The starting design is a minibinder of 63 residues, folded into three helices and set against shikimate kinase from Pseudomonadota.

Target: MKSQHIFLVGPMGAGKTTIGKHLAGLLGLSFIDVDSEIETRAGADIQWIFDMEGEAGFRERESKVLADLVADKQPKVIATGGGIVLSGDNRGILQASGLVVYLSATFEQLVERTKRDKTRPLLQVDDREAVIKQLIETRSPLYNQVADLVFPSGSTQPLKLAKKLAEAVSSL

Starting design: QTWEEFQKEEIKLLKNPSFLRAFTELILMEIFEGSPVRDDDELFEKYVDEQFEIYKPVYEALR

Modelled complex:
């Protein structure tokens, strides 16, 4: 059965949490951020979880939180981490449980959002850009697989984008 | 042609240590998005160094 949840997916720096909060307010729905919920349930921040349980533990908690959030049928706007789509089980939950909004990013936006200005850059600029291109190639199909709506993220003010999203969701 | 084929190409690239380190940095930037860890360059670099050493034998062993 198709749920009334609204999920925001997309790469880091797309503004999923800020846009999601505005969207929830416009629609009169609760807002949940999966990463914040992971921390709340663990009683610890992401750093502690990573220290104790590594990447695998973080991903396991992410999937558990997603599953628990959708089991509660009260409609919510749910902001997700950039890597949530890596799990096939997570993709199945997203597809089955509501409307998925993909906040997309260009290569140039990802380069800018991942910039480090310190004295120790990546070994080579070409390697960082090559990795970003590869990440787009492996992640974009997964985001597109689950997406019902695709909106470019950008320099547009988050509230303005949230209003566009609220209009798009309401016209369905 | 599928996500598995993209993953296979990614694994080939990740056997290059320079590429793997850059990949590790990006993955951790994503996981630590919004965390103070991401704003503390020395601490973040420590996580990158440790995670790179975890990833290295994994990707070296894959085909």
């Amino acid at each position: 059965m198709k749920s009334q949840h609204i999920f925001l997916v997309g790469p880091m720096g797309a503004g999923k949490t800020t846009i999601g909060k505005h969207l929830a307010g416009l629609l009169g729905l609760s807002f949940i951020d999966v990463d914040s919920e992971i921390e709340t349930r663990a009683g610890a921040d992401i750093q502690w979880i990573f220290d104790m349980e590594g990447e695998a533990g973080f991903r396991e908690r992410e999937s558990k939180v997603l599953a628990d959030l959708v089991a509660d049928k009260q409609p919510k706007v749910i902001a997700t981490g950039g890597g949530i789509v890596l799990s096939g089980d997570n993709r199945g939950i997203l597809q089955a449980s509501g409307l998925v909004v993909y906040l997309s990013a260009t290569f140039e936006q990802l380069v800018e959002r991942t910039k480090r200005d310190k004295t120790r850059p990546l070994l080579q600029v070409d390697d960082r850009e090559a990795v970003i291109k590869q990440l787009i190639e492996t992640r974009s199909p997964l985001y597109n697989q689950v997406a019902d709506l695709v909106f470019p993220s950008g320099s547009t003010q988050p509230l303005k984008l949230a209003k566009k999203l609220a209009e798009a969701v309401s016209s369905l | 042609q599928t996500w598995e084929e993209f993953q296979k190409e990614e694994i080939k690239l990740l056997k290059n240590p320079s590429f793997l380190r850059a990949f590790t940095e990006l993955i951790l930037m994503e996981i630590f998005e919004g965390s103070p860890v991401r704003d503390d360059d020395e601490l973040f670099e420590k996580y990158v160094d440790e995670q790179f050493e975890i990833y290295k034998p994994v990707y070296e062993a894959l085909r």

The binder's middle helix runs from the target's Asp127 and Val131, past Met12 and Arg59, to Phe50. The first helix lies beside the target's Gln134 and Thr138, and the third reaches Arg116, Arg120, Asp51 and Glu55. Every structure here is computed, and every effect on binding comes from a calculation rather than an experiment. Each round makes one mutation in the parent sequence, the best design so far.

Q: The binder's Glu30 forms salt bridges with the target's Arg59 and Arg139 and rests against Met12 and Gly82. Is the Glu30→Ile variant predicted to lose affinity?

A: Yes, a great deal, and the model cannot place it with confidence. Isoleucine probably leaves those arginines facing a hydrocarbon where they had an opposite charge.

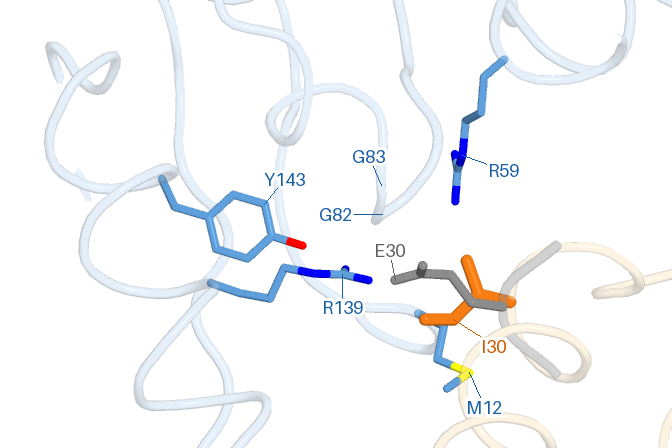
Glu30→Ile near the target's Met12, Arg59 and Arg139, with the old side chain gray, the new one orange and target residues blue. These views use one predicted model apiece and draw its polar contacts as dashes; a bond that most other predictions lack is treated as absent in the text.

Q: Gln51, on the binder's third helix, only grazes the target's Phe50 and Glu55. Going by the prediction, would we regret ordering Gln51→Phe?

A: Probably; predicted binding gets far worse, and no reliable pose emerges. Such light contacts do not explain the loss, though a rigid ring may crowd this spot.

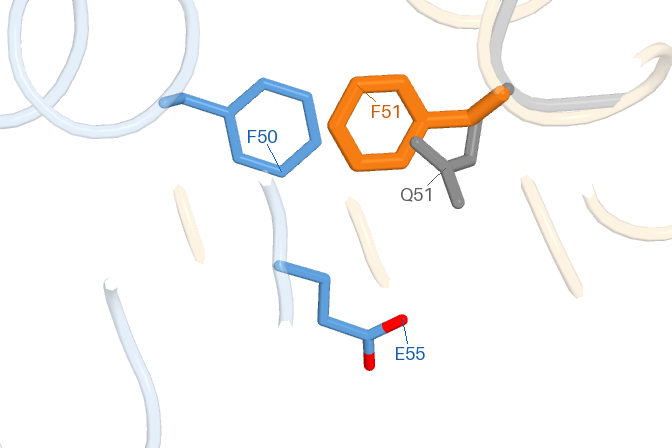
Gln51→Phe beside the target's Phe50 and Glu55.

Q: The binder's Tyr47 lies against the target's Gln47, Phe50 and Asp51, hydrogen bonding to the glutamine and the aspartate. In what direction, if any, would Tyr47→Gln move predicted binding?

A: Downward. The new side chain keeps only a hydrogen bond to Asp51. Elsewhere, the binder's Glu30 and Glu45 lose salt bridges to Arg59 and Arg120, and its Glu50 comes near the like-charged Asp51. A neutral amide seemingly offers too little in exchange for the ring.

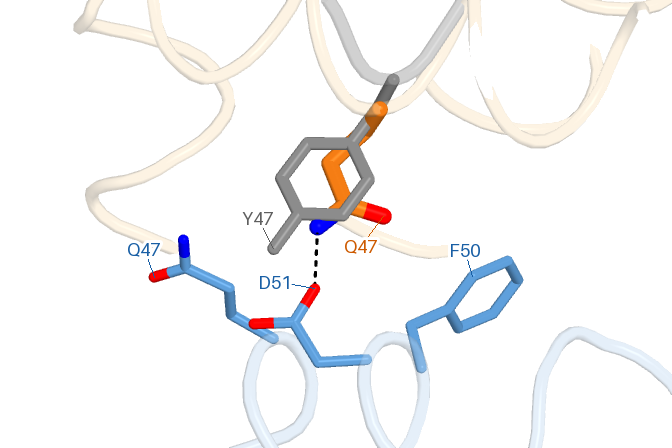
Tyr47→Gln with the target's Gln47, Phe50 and Asp51.

Q: Ala22, on the binder's middle helix, touches the target's Asp127 and Val131. Does Ala22→Trp improve modelled binding, or is it a liability?

A: It is a severe liability in the model, which finds no convincing arrangement for the pair. The largest side chain likely cannot fit where a methyl group already reaches the target.

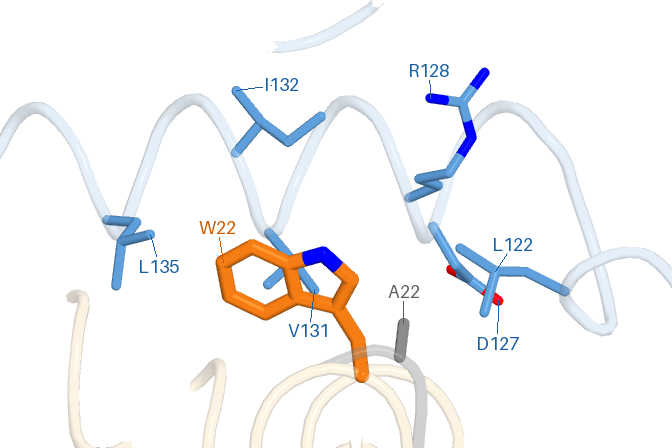
Ala22→Trp among the target's Asp127, Arg128, Val131 and Ile132.

Q: Back to the binder's Glu30, paired with the target's Arg59 and Arg139. Would Glu30→Gln be a gain or a loss for predicted binding?

A: A large loss, with the binder's placement left uncertain. Glutamine keeps nearly the same shape and can still hydrogen bond, so this round, together with the isoleucine, points to the negative charge as what matters.

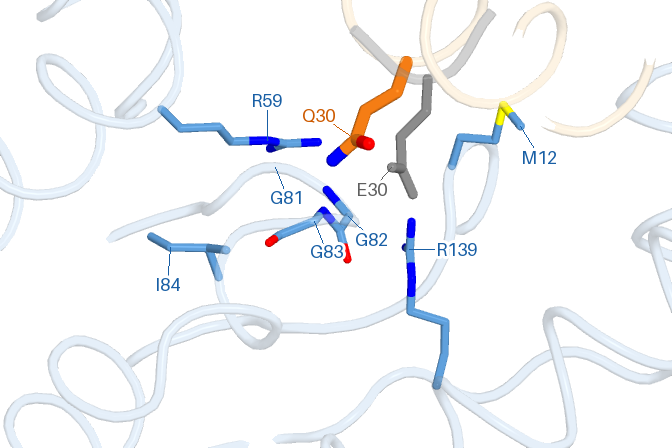
Glu30→Gln near the target's Met12, Arg59, Gly82 and Arg139.

Q: The binder's Phe32 nestles against the target's Ile46, Gln47 and Phe50. What is the computed verdict on Phe32→Asn: tighter, looser or the same?

A: Much looser, and no dependable pose is found. A short, polar asparagine presumably cannot cover the greasy surface of Ile46 and Phe50 as the ring does.

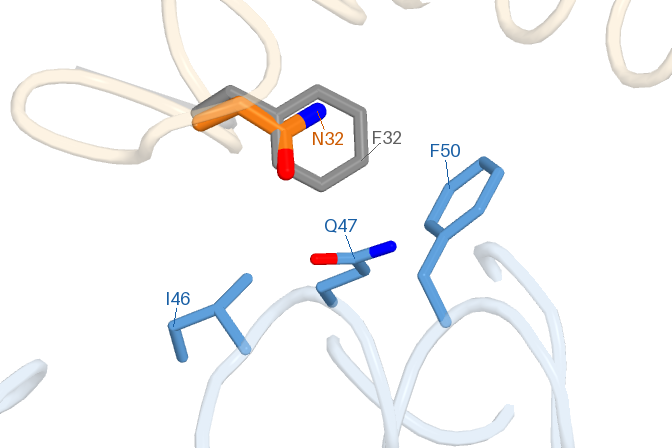
Phe32→Asn facing the target's Ile46, Gln47 and Phe50.

Q: The binder's Tyr47 still touches the target's Phe50 and hydrogen bonds to its Gln47 and Asp51. Is the Tyr47→Lys variant expected to lose affinity?

A: No, it gains predicted affinity and becomes the parent sequence. Lysine lies along the target's Gln47 and forms a salt bridge with Asp51, a charge pairing that glutamine could not offer and the likely source of the gain. Farther off, the binder's Leu13 picks up Val131, its Phe23 reaches Leu135, and its Phe19 trades Gln134 for Asp127.

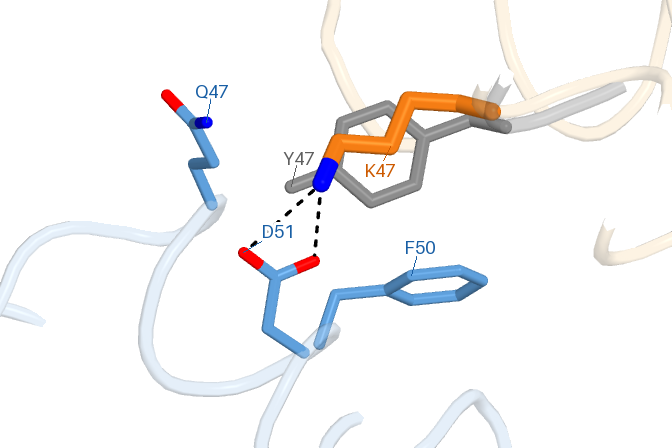
Tyr47→Lys with the target's Gln47, Phe50 and Asp51.

Q: On the binder's first helix, Phe6 leans on the target's Glu137 and has a backbone hydrogen bond with Gln134. Would the prediction make us regret ordering Phe6→His?

A: Probably; modelled binding gets worse. Histidine keeps both contacts, so they do not explain the drop. The cause may be small shifts elsewhere: the binder's Trp3, Leu13 and Phe19 lose touch with Pro141, Val131 and Asp127, respectively, although Phe19 regains Gln134 and the binder's Glu25 meets Leu122.

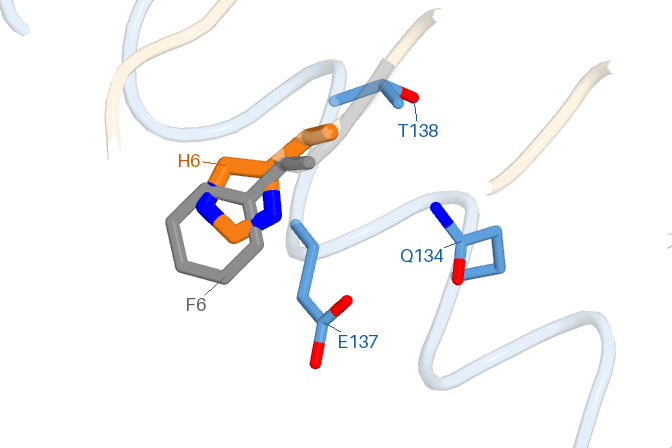
Phe6→His beside the target's Gln134, Glu137 and Thr138.

Q: The binder's Glu25 makes a salt bridge with the target's Arg120. Which way, if at all, would Glu25→Arg move computed binding?

A: Sharply downward, with no trustworthy pose. The target's Arg116 and Arg128 are also nearby, so reversing the charge probably turns attraction into repulsion.

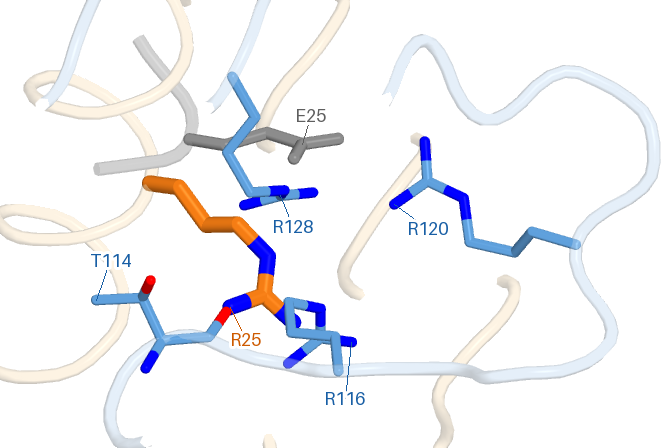
Glu25→Arg near the target's Arg116, Arg120 and Arg128.

Q: The binder's Phe23 covers the target's Val131 and Leu135. Is Phe23→Ile predicted to improve binding, or to be a liability?

A: It is a major liability, and the modelled complex becomes uncertain. Being hydrophobic is apparently not enough here. The shorter, branched isoleucine may lack the reach and flat face of the ring.

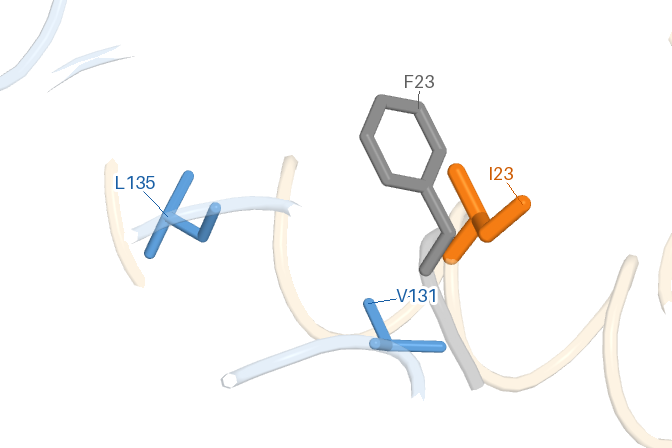
Phe23→Ile opposite the target's Val131 and Leu135.

Q: The binder's Met29 tucks against the target's Met12, Thr114 and Arg116. Should we expect a gain or a loss in binding from Met29→Gln?

A: A heavy predicted loss, without a settled binding mode. The two side chains are similar in length, which suggests that polarity is the trouble: an amide is costly to bury where a thioether sits comfortably.

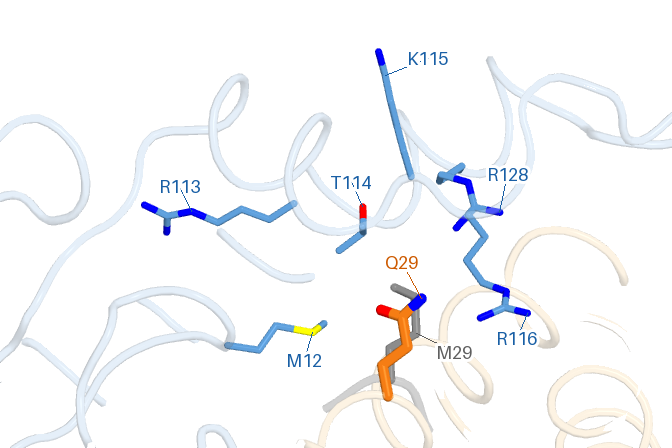
Met29→Gln among the target's Met12, Thr114 and Arg116.

Q: The binder's Phe19 rests on the target's Asp127, Ala130 and Val131. Does the model call Phe19→Tyr tighter, looser or the same?

A: Looser. Tyrosine stays on Ala130 and Val131 but leaves Asp127, and the binder's Leu13 slips off Val131. The added hydroxyl finds no hydrogen bond on the target and may nudge the ring out of place.

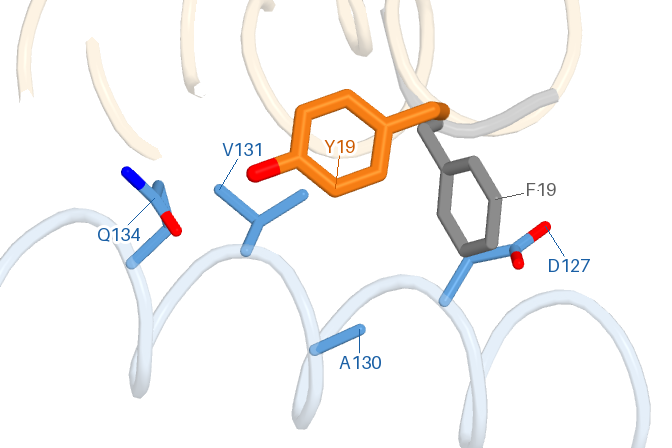
Phe19→Tyr with the target's Asp127, Ala130 and Val131.

Q: Ala22→Trp comes up again, now in the parent sequence carrying Lys47, where the alanine still touches the target's Asp127 and Val131. Is this variant predicted to lose affinity?

A: Yes, by a wide margin, and again its position on the target is doubtful. The mutation on the third helix evidently does nothing to make room for so bulky a ring.

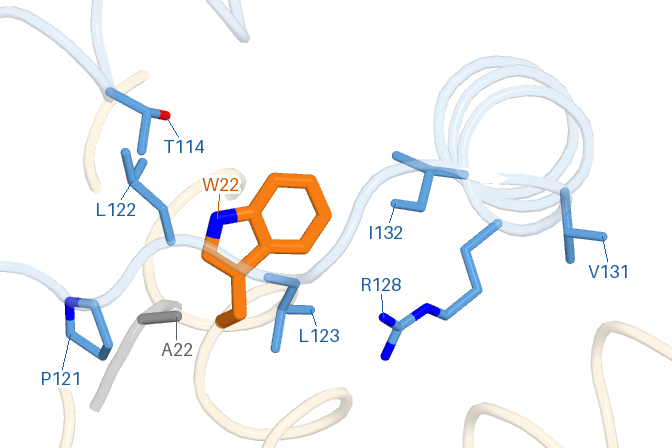
Ala22→Trp near the target's Leu122, Arg128, Val131 and Ile132.

Q: Take the same binder alanine, against the target's Asp127 and Val131. On predicted binding, would we regret ordering Ala22→Ile?

A: No, predicted binding improves, and this becomes the parent sequence. Isoleucine keeps both contacts and adds the target's Arg128, so it plausibly fills a space that alanine underfills and tryptophan overflows. On the binder's first helix, Phe6 takes over Thr138 from Trp3, which also leaves Pro141, and Glu9 is no longer close to the like-charged Glu137.

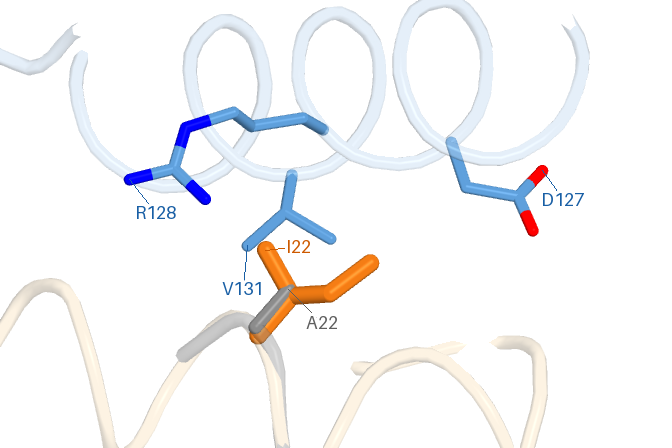
Ala22→Ile with the target's Asp127, Arg128 and Val131.

Q: Phe44, on the binder's third helix, lies against the target's Arg116. In what direction, if any, would Phe44→Asp move modelled binding?

A: Far downward, with no pose the model can commit to. An acid near an arginine sounds attractive, but aspartate is short. The ring probably gives Arg116 a broad surface to lie on, and it may also support the binder's own fold.

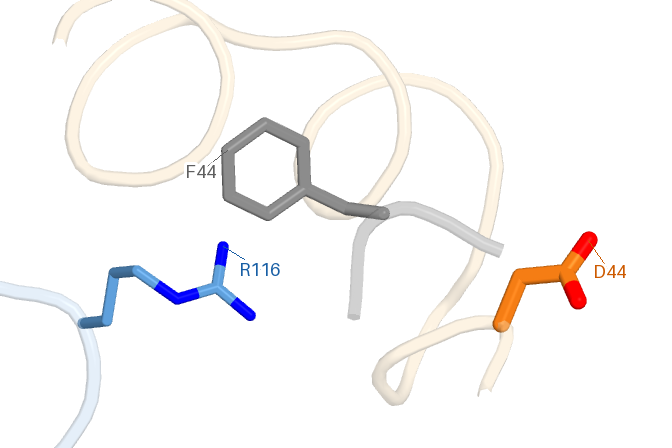
Phe44→Asp beside the target's Arg116.

Q: In the loop after the binder's middle helix, Glu33 touches the target's Met12 and hydrogen bonds to the backbone of Gly13. In the calculation, does Glu33→Ser improve binding, or is it a liability?

A: It is a large predicted liability. Serine makes no lasting contact with the target. It is likely too short to reach the Gly13 backbone, and it lacks the negative charge that such glycine-rich loops often welcome.

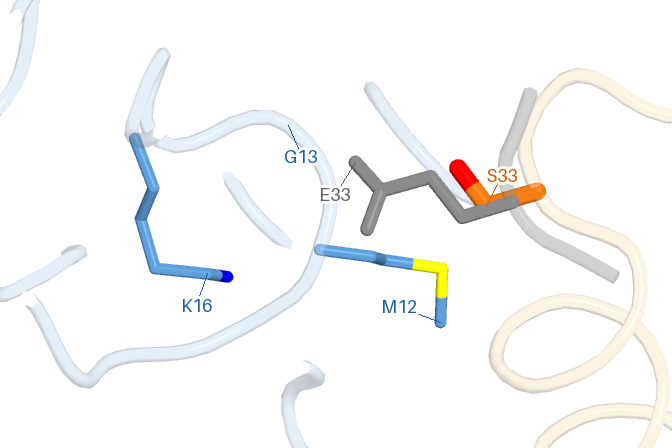
Glu33→Ser near the target's Met12, Gly13 and Lys16.

Q: The binder's Tyr55 hydrogen bonds to the target's Glu55. Would Tyr55→Phe be a computed gain or loss for binding?

A: A large loss. The ring touches Glu55, but the hydrogen bond goes with the hydroxyl, which is the likeliest cause. The binder's Ile31 also comes off Glu55, its Glu10 loses a hydrogen bond to Thr138, and its Glu50 approaches the like-charged Asp51.

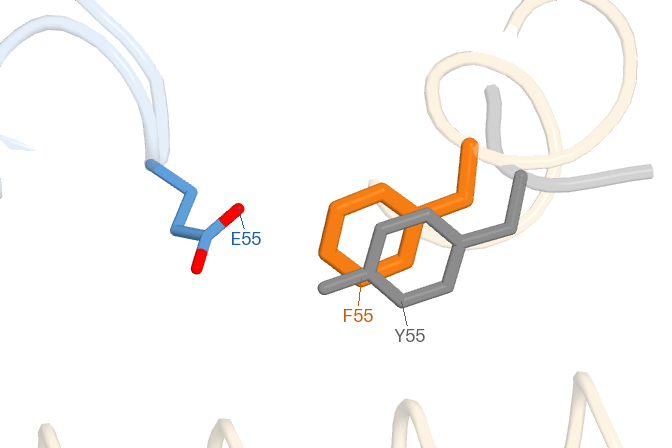
Tyr55→Phe beside the target's Glu55.

Q: Gln7, on the binder's first helix, also hydrogen bonds to the target's Glu55. What is the predicted verdict on Gln7→Leu: tighter, looser or the same?

A: Tighter, and the mutation is kept. Leucine only brushes the target's Glu55 and Arg139, so its own contacts hardly explain the gain. The benefit may be indirect: the binder's Gln51 now hydrogen bonds to Glu55, its Tyr55 settles against that residue as Ile31 leaves it, and its Leu26 reaches Leu135.

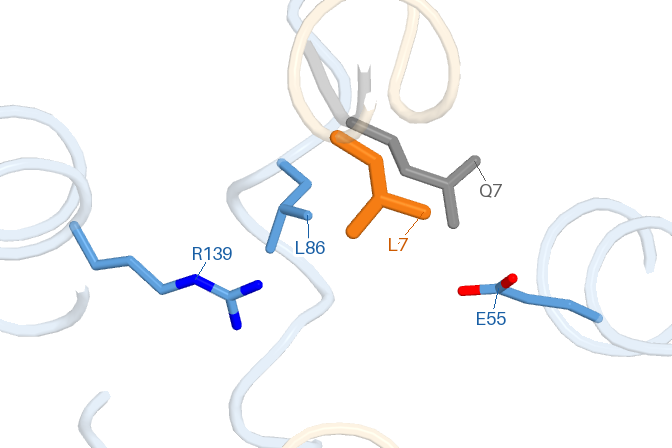
Gln7→Leu with the target's Glu55, Leu86 and Arg139.

The best design overall carries Tyr47→Lys, Ala22→Ile and Gln7→Leu. It is predicted to bind far better than the starting design, and its interface is modelled with confidence.

Final design: QTWEEFLKEEIKLLKNPSFLRIFTELILMEIFEGSPVRDDDELFEKKVDEQFEIYKPVYEALR

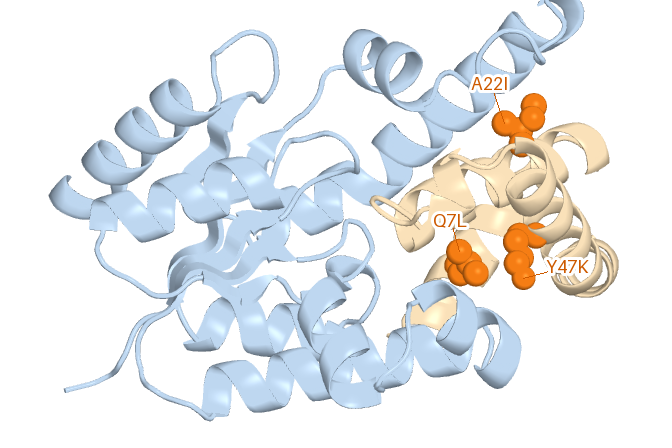
The whole final complex, with the target pale blue, the binder pale orange and the side chains that differ from the start as orange spheres.

So what does this target want? The predictions favor a binder whose middle helix matches both its charges and its greasy patches. Glutamate belongs at binder position 30, facing Arg59 and Arg139, at 25, facing Arg116, Arg120 and Arg128, and at 33, reaching the Gly13 backbone. Phenylalanine suits positions 19 and 23, over the target's Val131 and Leu135 respectively, and position 32, against Ile46 and Phe50. Position 29 favors nonpolar methionine, and 22 a medium hydrophobic side chain such as isoleucine.

On the binder's flanking helices, the predictions favor lysine at 47 for the target's Asp51, tyrosine at 55 and glutamine at 51 for its Glu55, and phenylalanine at 44 for Arg116. Phenylalanine at 6 and leucine at 7 are also preferred, for less clear reasons.

They disfavor neutralizing or reversing the tested glutamates, putting polar groups on the hydrophobic contacts, and forcing large rings into positions 22 or 51. Even a hydroxyl counts in these models: adding one at 19 or removing one at 55 weakens predicted binding.